Researcher: The binder covers a mostly helical surface of a MarR family transcriptional regulator from Clavibacter, where nonpolar side chains lie between charged and polar ones.

The target sequence is: MIDPTVPPSRLADALSSVSERIDASVDASWDGLTGVQILILRRLSGTERMDRASLALDTRTARAATVPSLASLMQKGLVLESEDPTGPYLHLSDGGRALLLGVRTARAEWLEQAARQARPPVHGDDLLRAAALLEHLRATDDI

The starting minibinder, 63 residues long, is: MEALRRFLRQFEEEREVFQELFALYARDPEVGRREFEQLREDYQDFLAYYGREFRRRLRRELA

In silico complex, binder last:
């Protein structure tokens, strides 16, 4: 049993709690998309363009799970398929990019509001320091 | 013409994936009503996308 008063345990619990609150606050911003659909959008945001086989492998999702989700995203106009000399590839539409930006904005808005309402208030400098700390931890991917 | 043939092959292959999924869901006792409804909605989106895209590609070929 991990003692919740040790610094790593406290931070892990706090991150989980804040993340759950942020996720709940932006749930409507995802416009009813499923988890697999969200994963596909995030991957295309990071890689910019992929063919269908690479997307299935990269998401570690079987082709059977990816086909229904991708078809729905394409019908909704969030993902497009284009072609260049190497063949067809998938990418985000303007609508897909706008949806992801909207989610990112909504997350920032929740944090801004929570910081203003906190007792005592959380200042922007505190948020920047927290972000820097978390980015530093993320950079240690050797562990 | 070759692009249109590739498009139709892709449609057929993906339709087969849906057929396999419907069959699998029908015999799996752990798949509930919500999962079936989601698959049906995805299939409707699939048909609508390929129908719209086929018309768009055919119109381009004839122009």
């Amino acid at each position: 049993m991990i003692d919740p008063t040790v610094p790593p345990s406290r931070l892990a619990d706090a991150l989980s709690s804040v993340s759950e609150r942020i996720d709940a606050s932006v749930d409507a911003s995802w416009d009813g998309l499923t988890g697999v659909q969200i994963l596909i959008l995030r991957r295309l945001s990071g890689t910019e363009r992929m063919d269908r086989a690479s997307l299935a492998l990269d998401t570690r999702t079987a082709r059977a799970a990816t086909v229904p989700s991708l078809a729905s995203l394409m019908q909704k106009g969030l993902v497009l398929e284009s072609e260049d000399p190497t063949g067809p590839y998938l990418h985000l539409s303007d609508g897909g990019r706008a949806l992801l930006l909207g989610v990112r904005t909504a997350r920032a808005e929740w944090l801004e509001q929570a910081a203003r309402q906190a007792r005592p208030p959380v200042h922007g400098d505190d948020l920047l320091r927290a972000a820097a700390l978390l980015e530093h931890l993320r950079a240690t991917d050797d562990i | 013409m070759e692009a249109l043939r590739r498009f139709l092959r892709q449609f057929e292959e993906e339709r087969e994936v849906f057929q396999e999924l419907f069959a699998l869901y029908a015999r799996d006792p752990e798949v509930g009503r919500r999962e079936f409804e989601q698959l049906r909605e995805d299939y409707q989106d699939f048909l609508a996308y390929y129908g719209r895209e086929f018309r768009r590609r055919l119109r381009r070929e004839l122009a």

Modeller: All structures and binding effects here come from computation rather than measurement. The binder's first two helices cover target A64, V67, P68, A71 and M74. Helix 1 also reaches target R52, E81 and E83, while helix 2 meets target S72, Q75 and K76.

Researcher: Binder E14, in helix 1, forms a salt bridge with target R52 and rests against V67. Would the binder bind better or worse after E14D?

Modeller: Better, in the prediction, so this mutant becomes the baseline. D14 keeps both contacts. Binder F18 now reaches target V67, and binder Y50 gains a hydrogen bond to target R52 as binder Q10 loses its own. The shorter acid may let its neighbours settle closer.

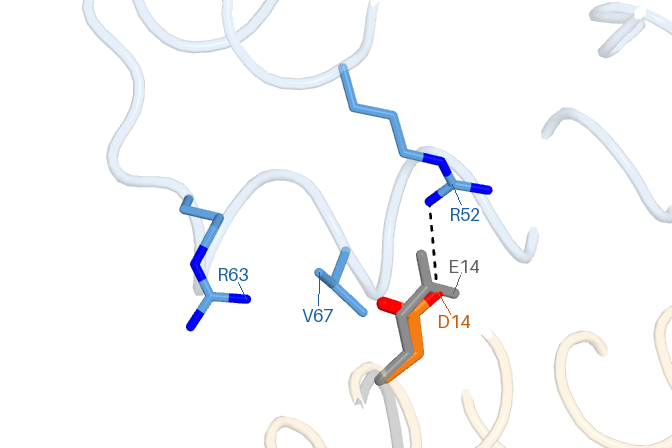
E14D, with the old side chain in gray, the new one in orange, and target R52, R63 and V67 in blue. Throughout, dashed lines are the polar contacts of just the one model drawn; a bond that most other predictions lack is treated as absent in the text.

Researcher: Binder D45, in helix 2, hydrogen-bonds to target S72, touches Q75 and pairs with K76. Sort D45H into one of three bins: stronger binder, weaker binder, or no change.

Modeller: Predicted weaker, by a wide margin, with no reliable bound arrangement. Losing the salt bridge may be more than this particular baseline can tolerate.

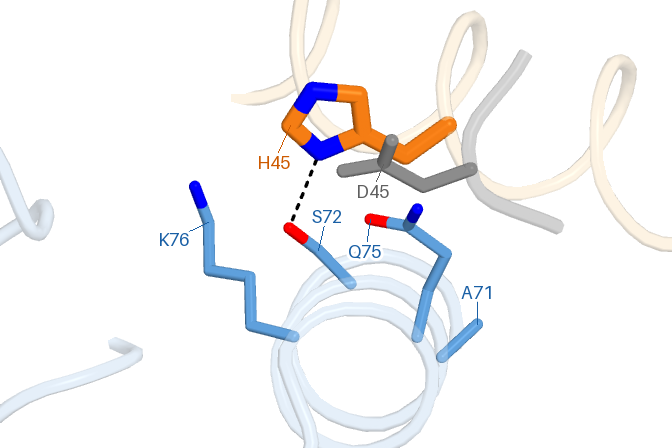
D45H beside target A71, S72, Q75 and K76.

Researcher: Binder L21, in helix 1, lies against target P68. Is the L21Y mutant a stronger binder?

Modeller: No, it is modelled as weaker. Tyrosine keeps that contact and adds a hydrogen bond to the backbone of target A65, so the contacts don't explain the drop. Perhaps the ring fits less comfortably.

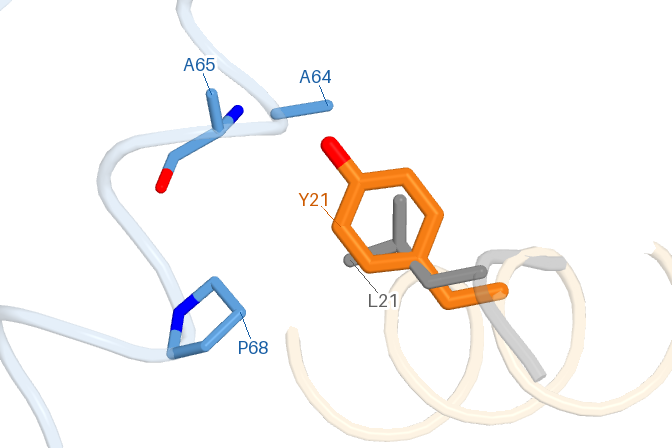
L21Y with target A64, A65 and P68.

Researcher: The binder's own R52, in helix 2, hydrogen-bonds to target Q75. Is binding better after R52N, or not?

Modeller: Not better. Predicted binding is far worse, and the binder's placement becomes uncertain. Asparagine is probably too short to replace arginine's hydrogen bond.

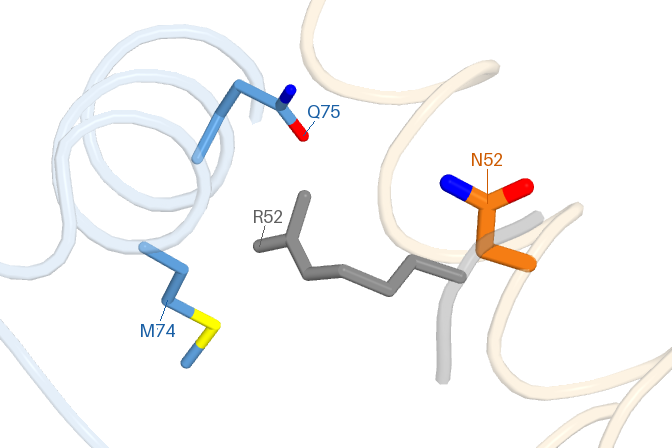
Binder mutation R52N near target M74 and Q75.

Researcher: Binder Q10, in helix 1, leans on target R52. Is Q10W predicted to be the better binder here?

Modeller: No, predicted much worse, with no dependable set of contacts. A bulky indole may crowd the polar groups around that arginine.

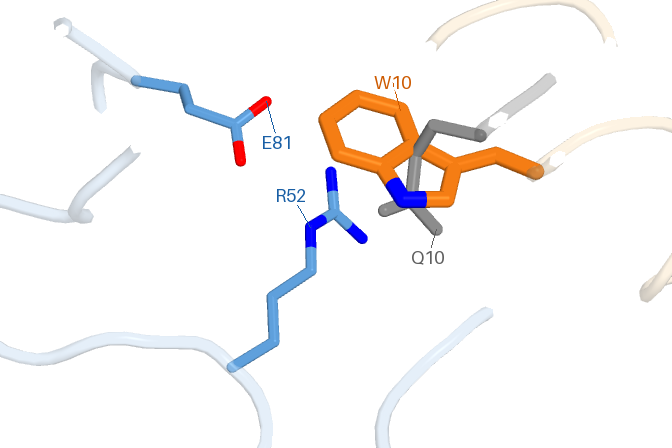
Q10W laid onto the baseline's pose, with target R52 and E81.

Researcher: Binder F46, in helix 2, covers target A71. Should I prioritize F46W when choosing which binders to make?

Modeller: No, computed binding falls sharply, and no convincing complex emerges. The small alanine lets a helix approach closely, which may leave room for phenylalanine but not tryptophan.

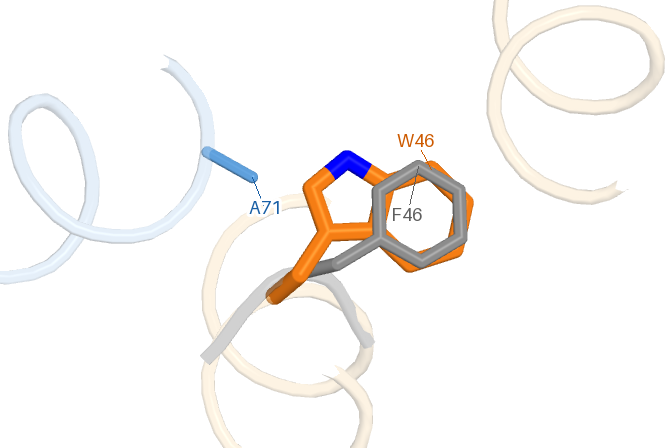
F46W overlaid on the baseline's pose, next to target A71.

Researcher: Binder D14 pairs with target R52 and touches V67. Would binding be better or worse after D14K?

Modeller: Far worse, as modelled, and the binding geometry is unresolved. Both acids form a salt bridge here, whereas lysine's positive charge would likely repel the target arginine.

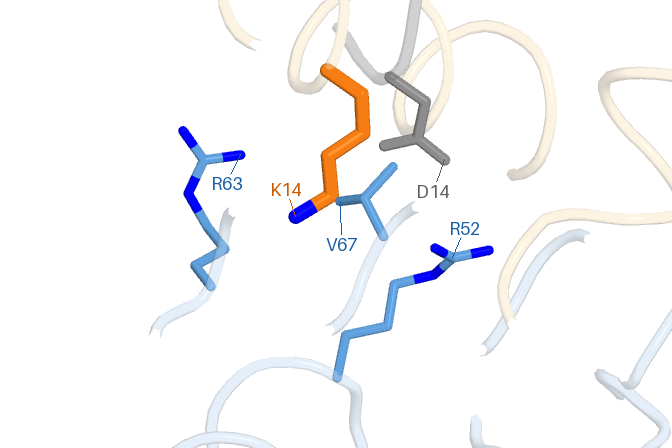
D14K placed in the baseline's pose, with target R52, R63 and V67.

Researcher: Binder F18, in helix 1, sits over target V67 and P68. Where does F18W belong: stronger, weaker, or no change?

Modeller: Much weaker, by prediction, with no trustworthy placement. Tryptophan is still hydrophobic, so its size or shape is the likelier problem.

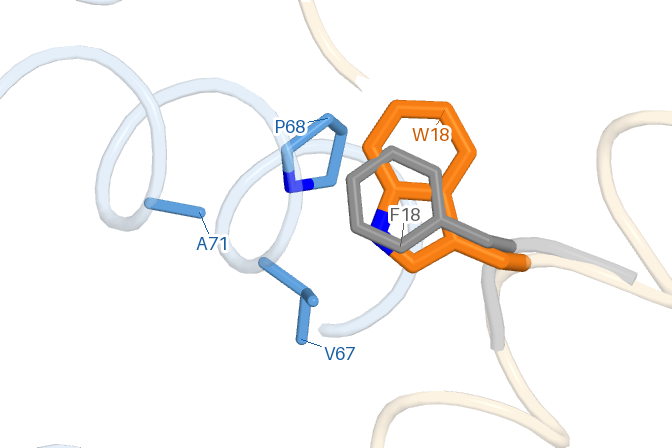
F18W with target V67, P68 and A71.

Researcher: Binder D45 still meets target S72, Q75 and K76. Is D45V a stronger binder?

Modeller: No, it is expected to be far weaker, and its contacts can't be assigned. Valine's side chain offers neither a hydrogen bond nor a charge, and its branching suits helices poorly. Any of these could contribute.

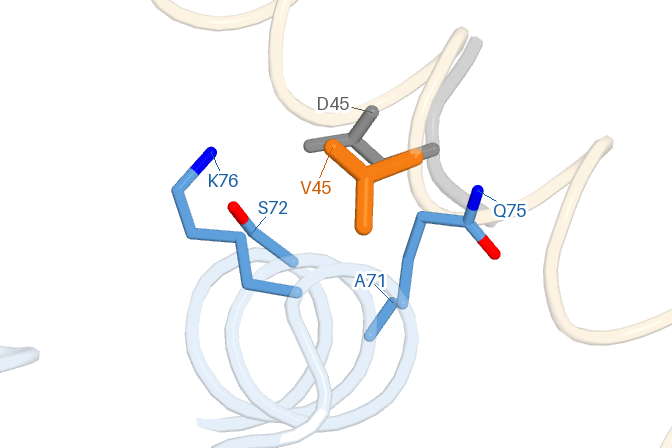
D45V laid onto the baseline's pose, beside target A71, S72, Q75 and K76.

Researcher: And with glutamine replacing that aspartate against target S72, Q75 and K76, is binding better after D45Q, or not?

Modeller: It is computed to be much worse, without a well-defined complex. Glutamine can hydrogen-bond, but it is neutral, longer and more flexible, so polarity alone seems insufficient.

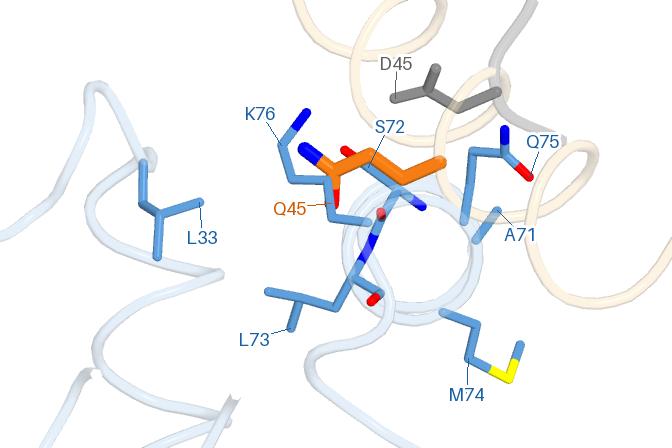
D45Q overlaid on the baseline's pose, with target residues including S72, Q75 and K76.

Researcher: Binder R6, in helix 1, forms a salt bridge with target E83. Is R6H predicted to be the better binder?

Modeller: No, predicted far worse, and where it sits is unclear. Histidine is shorter and mostly uncharged, so it probably cannot maintain that pairing.

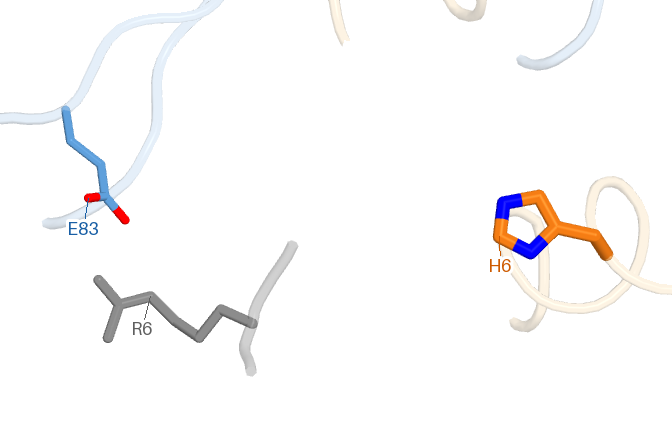
R6H placed in the baseline's pose, near target E83.

Researcher: Binder F36, in helix 2, makes no consistent contact with the target. Should I prioritize F36K?

Modeller: Yes, predicted binding rises, and the baseline becomes E14D+F36K. K36 has no lasting target contact either, though binder A48 now touches target Q75. Replacing a hydrophobic ring with a charged, helix-friendly side chain may adjust how helix 2 sits, but the contacts don't establish a cause.

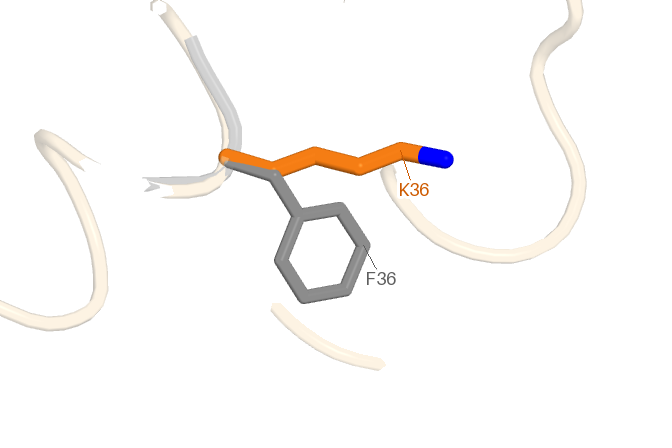
F36K, with no target residue close enough to be drawn.

Researcher: Binder D28, in a loop, also lacks a regular partner on the target. Would the binder do better or worse after D28S?

Modeller: Worse, according to the prediction. Serine gains no steady partner, so the interface offers no explanation. Aspartate might help organize the turn between the helices.

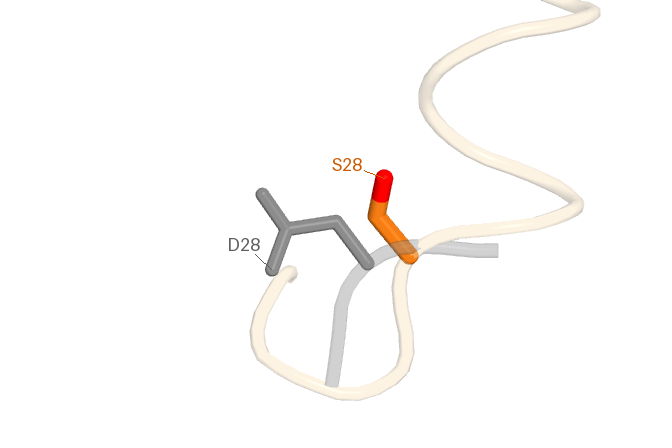
D28S, with no target residue near enough to show.

Researcher: On this baseline, binder D45 retains its hydrogen bond to target S72, its contact with Q75 and its salt bridge with K76. Does D45E sort as stronger, weaker, or unchanged?

Modeller: Weaker, as computed. Glutamate preserves all those interactions, so they don't account for the loss. Its extra length and flexibility may make them costlier to hold.

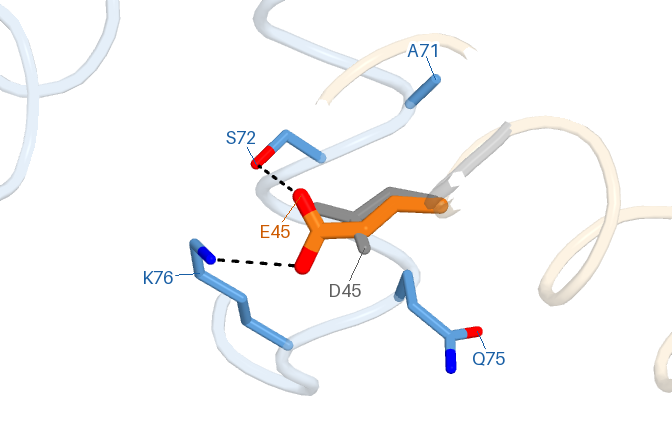
D45E with target A71, S72, Q75 and K76.

Researcher: Take the same aspartate, facing target S72, Q75 and K76. Is the D45H mutant of E14D+F36K a stronger binder?

Modeller: Yes, predicted stronger, and D45H joins the baseline. H45 hydrogen-bonds to target S72 and lies against S72 and Q75. The salt bridge to target K76 goes, while binder D42 gains a hydrogen bond to target S72. Without F36K this mutation is predicted to be very damaging, so its effect apparently depends on the background. Perhaps F36K seats helix 2 so that histidine fits and the charge becomes dispensable.

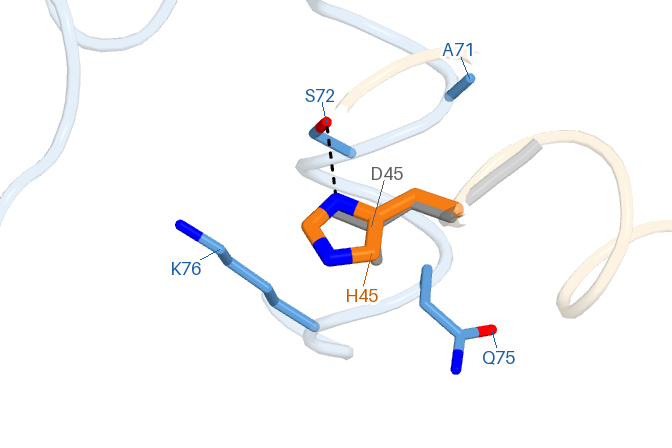
D45H alongside target A71, S72, Q75 and K76.

Researcher: Binder F18 still covers target V67 and P68. Is binding better after F18M, or not?

Modeller: Not better; modelled binding is worse. Methionine touches the same residues. Since tryptophan also loses, this patch seems to prefer a rigid ring of phenylalanine's size.

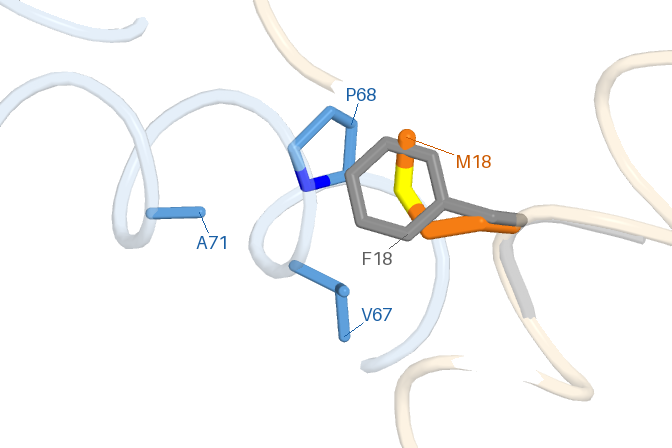
F18M beside target V67, P68 and A71.

Researcher: Which design comes out best overall?

Modeller: E14D+F36K+D45H, which is predicted to bind far better than the start and has a confidently modelled interface.

Its sequence is: MEALRRFLRQFEEDREVFQELFALYARDPEVGRREKEQLREDYQHFLAYYGREFRRRLRRELA

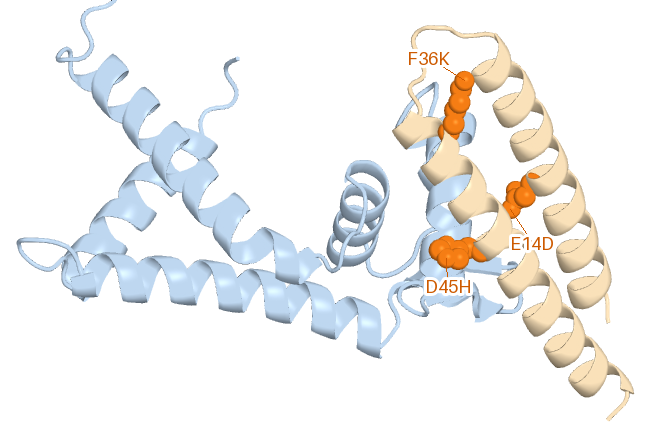
The whole final complex, with the target in pale blue, the binder in pale orange and the side chains of E14D+F36K+D45H as orange spheres.

Researcher: What does this target want from a binder?

Modeller: The predictions favor a closely fitted hydrophobic centre: binder F18 on target V67 and P68, binder L21 on target A64 and P68, and binder F46 on target A71. Binder V17, L39 and Y49 extend that packing, though no mutant tests them.

Around it, they favor arginine at binder position 6 for target E83, a short acid at binder 14 and glutamine at binder 10 for target R52, and arginine at binder 52 for target Q75. Binder position 45 does best with a fairly rigid hydrogen-bonding partner for target S72: aspartate or, with K36 present, histidine. Away from the interface, they favor binder K36 and D28.

On the binder, they argue against larger rings at 10, 18, 21 and 46, methionine at 18, lysine at 14, shorter replacements for R6 and R52, and valine, glutamine or glutamate at 45. They also suggest that an added hydrogen bond is no guarantee of improvement, and that a rejected mutation can deserve another look once the baseline changes.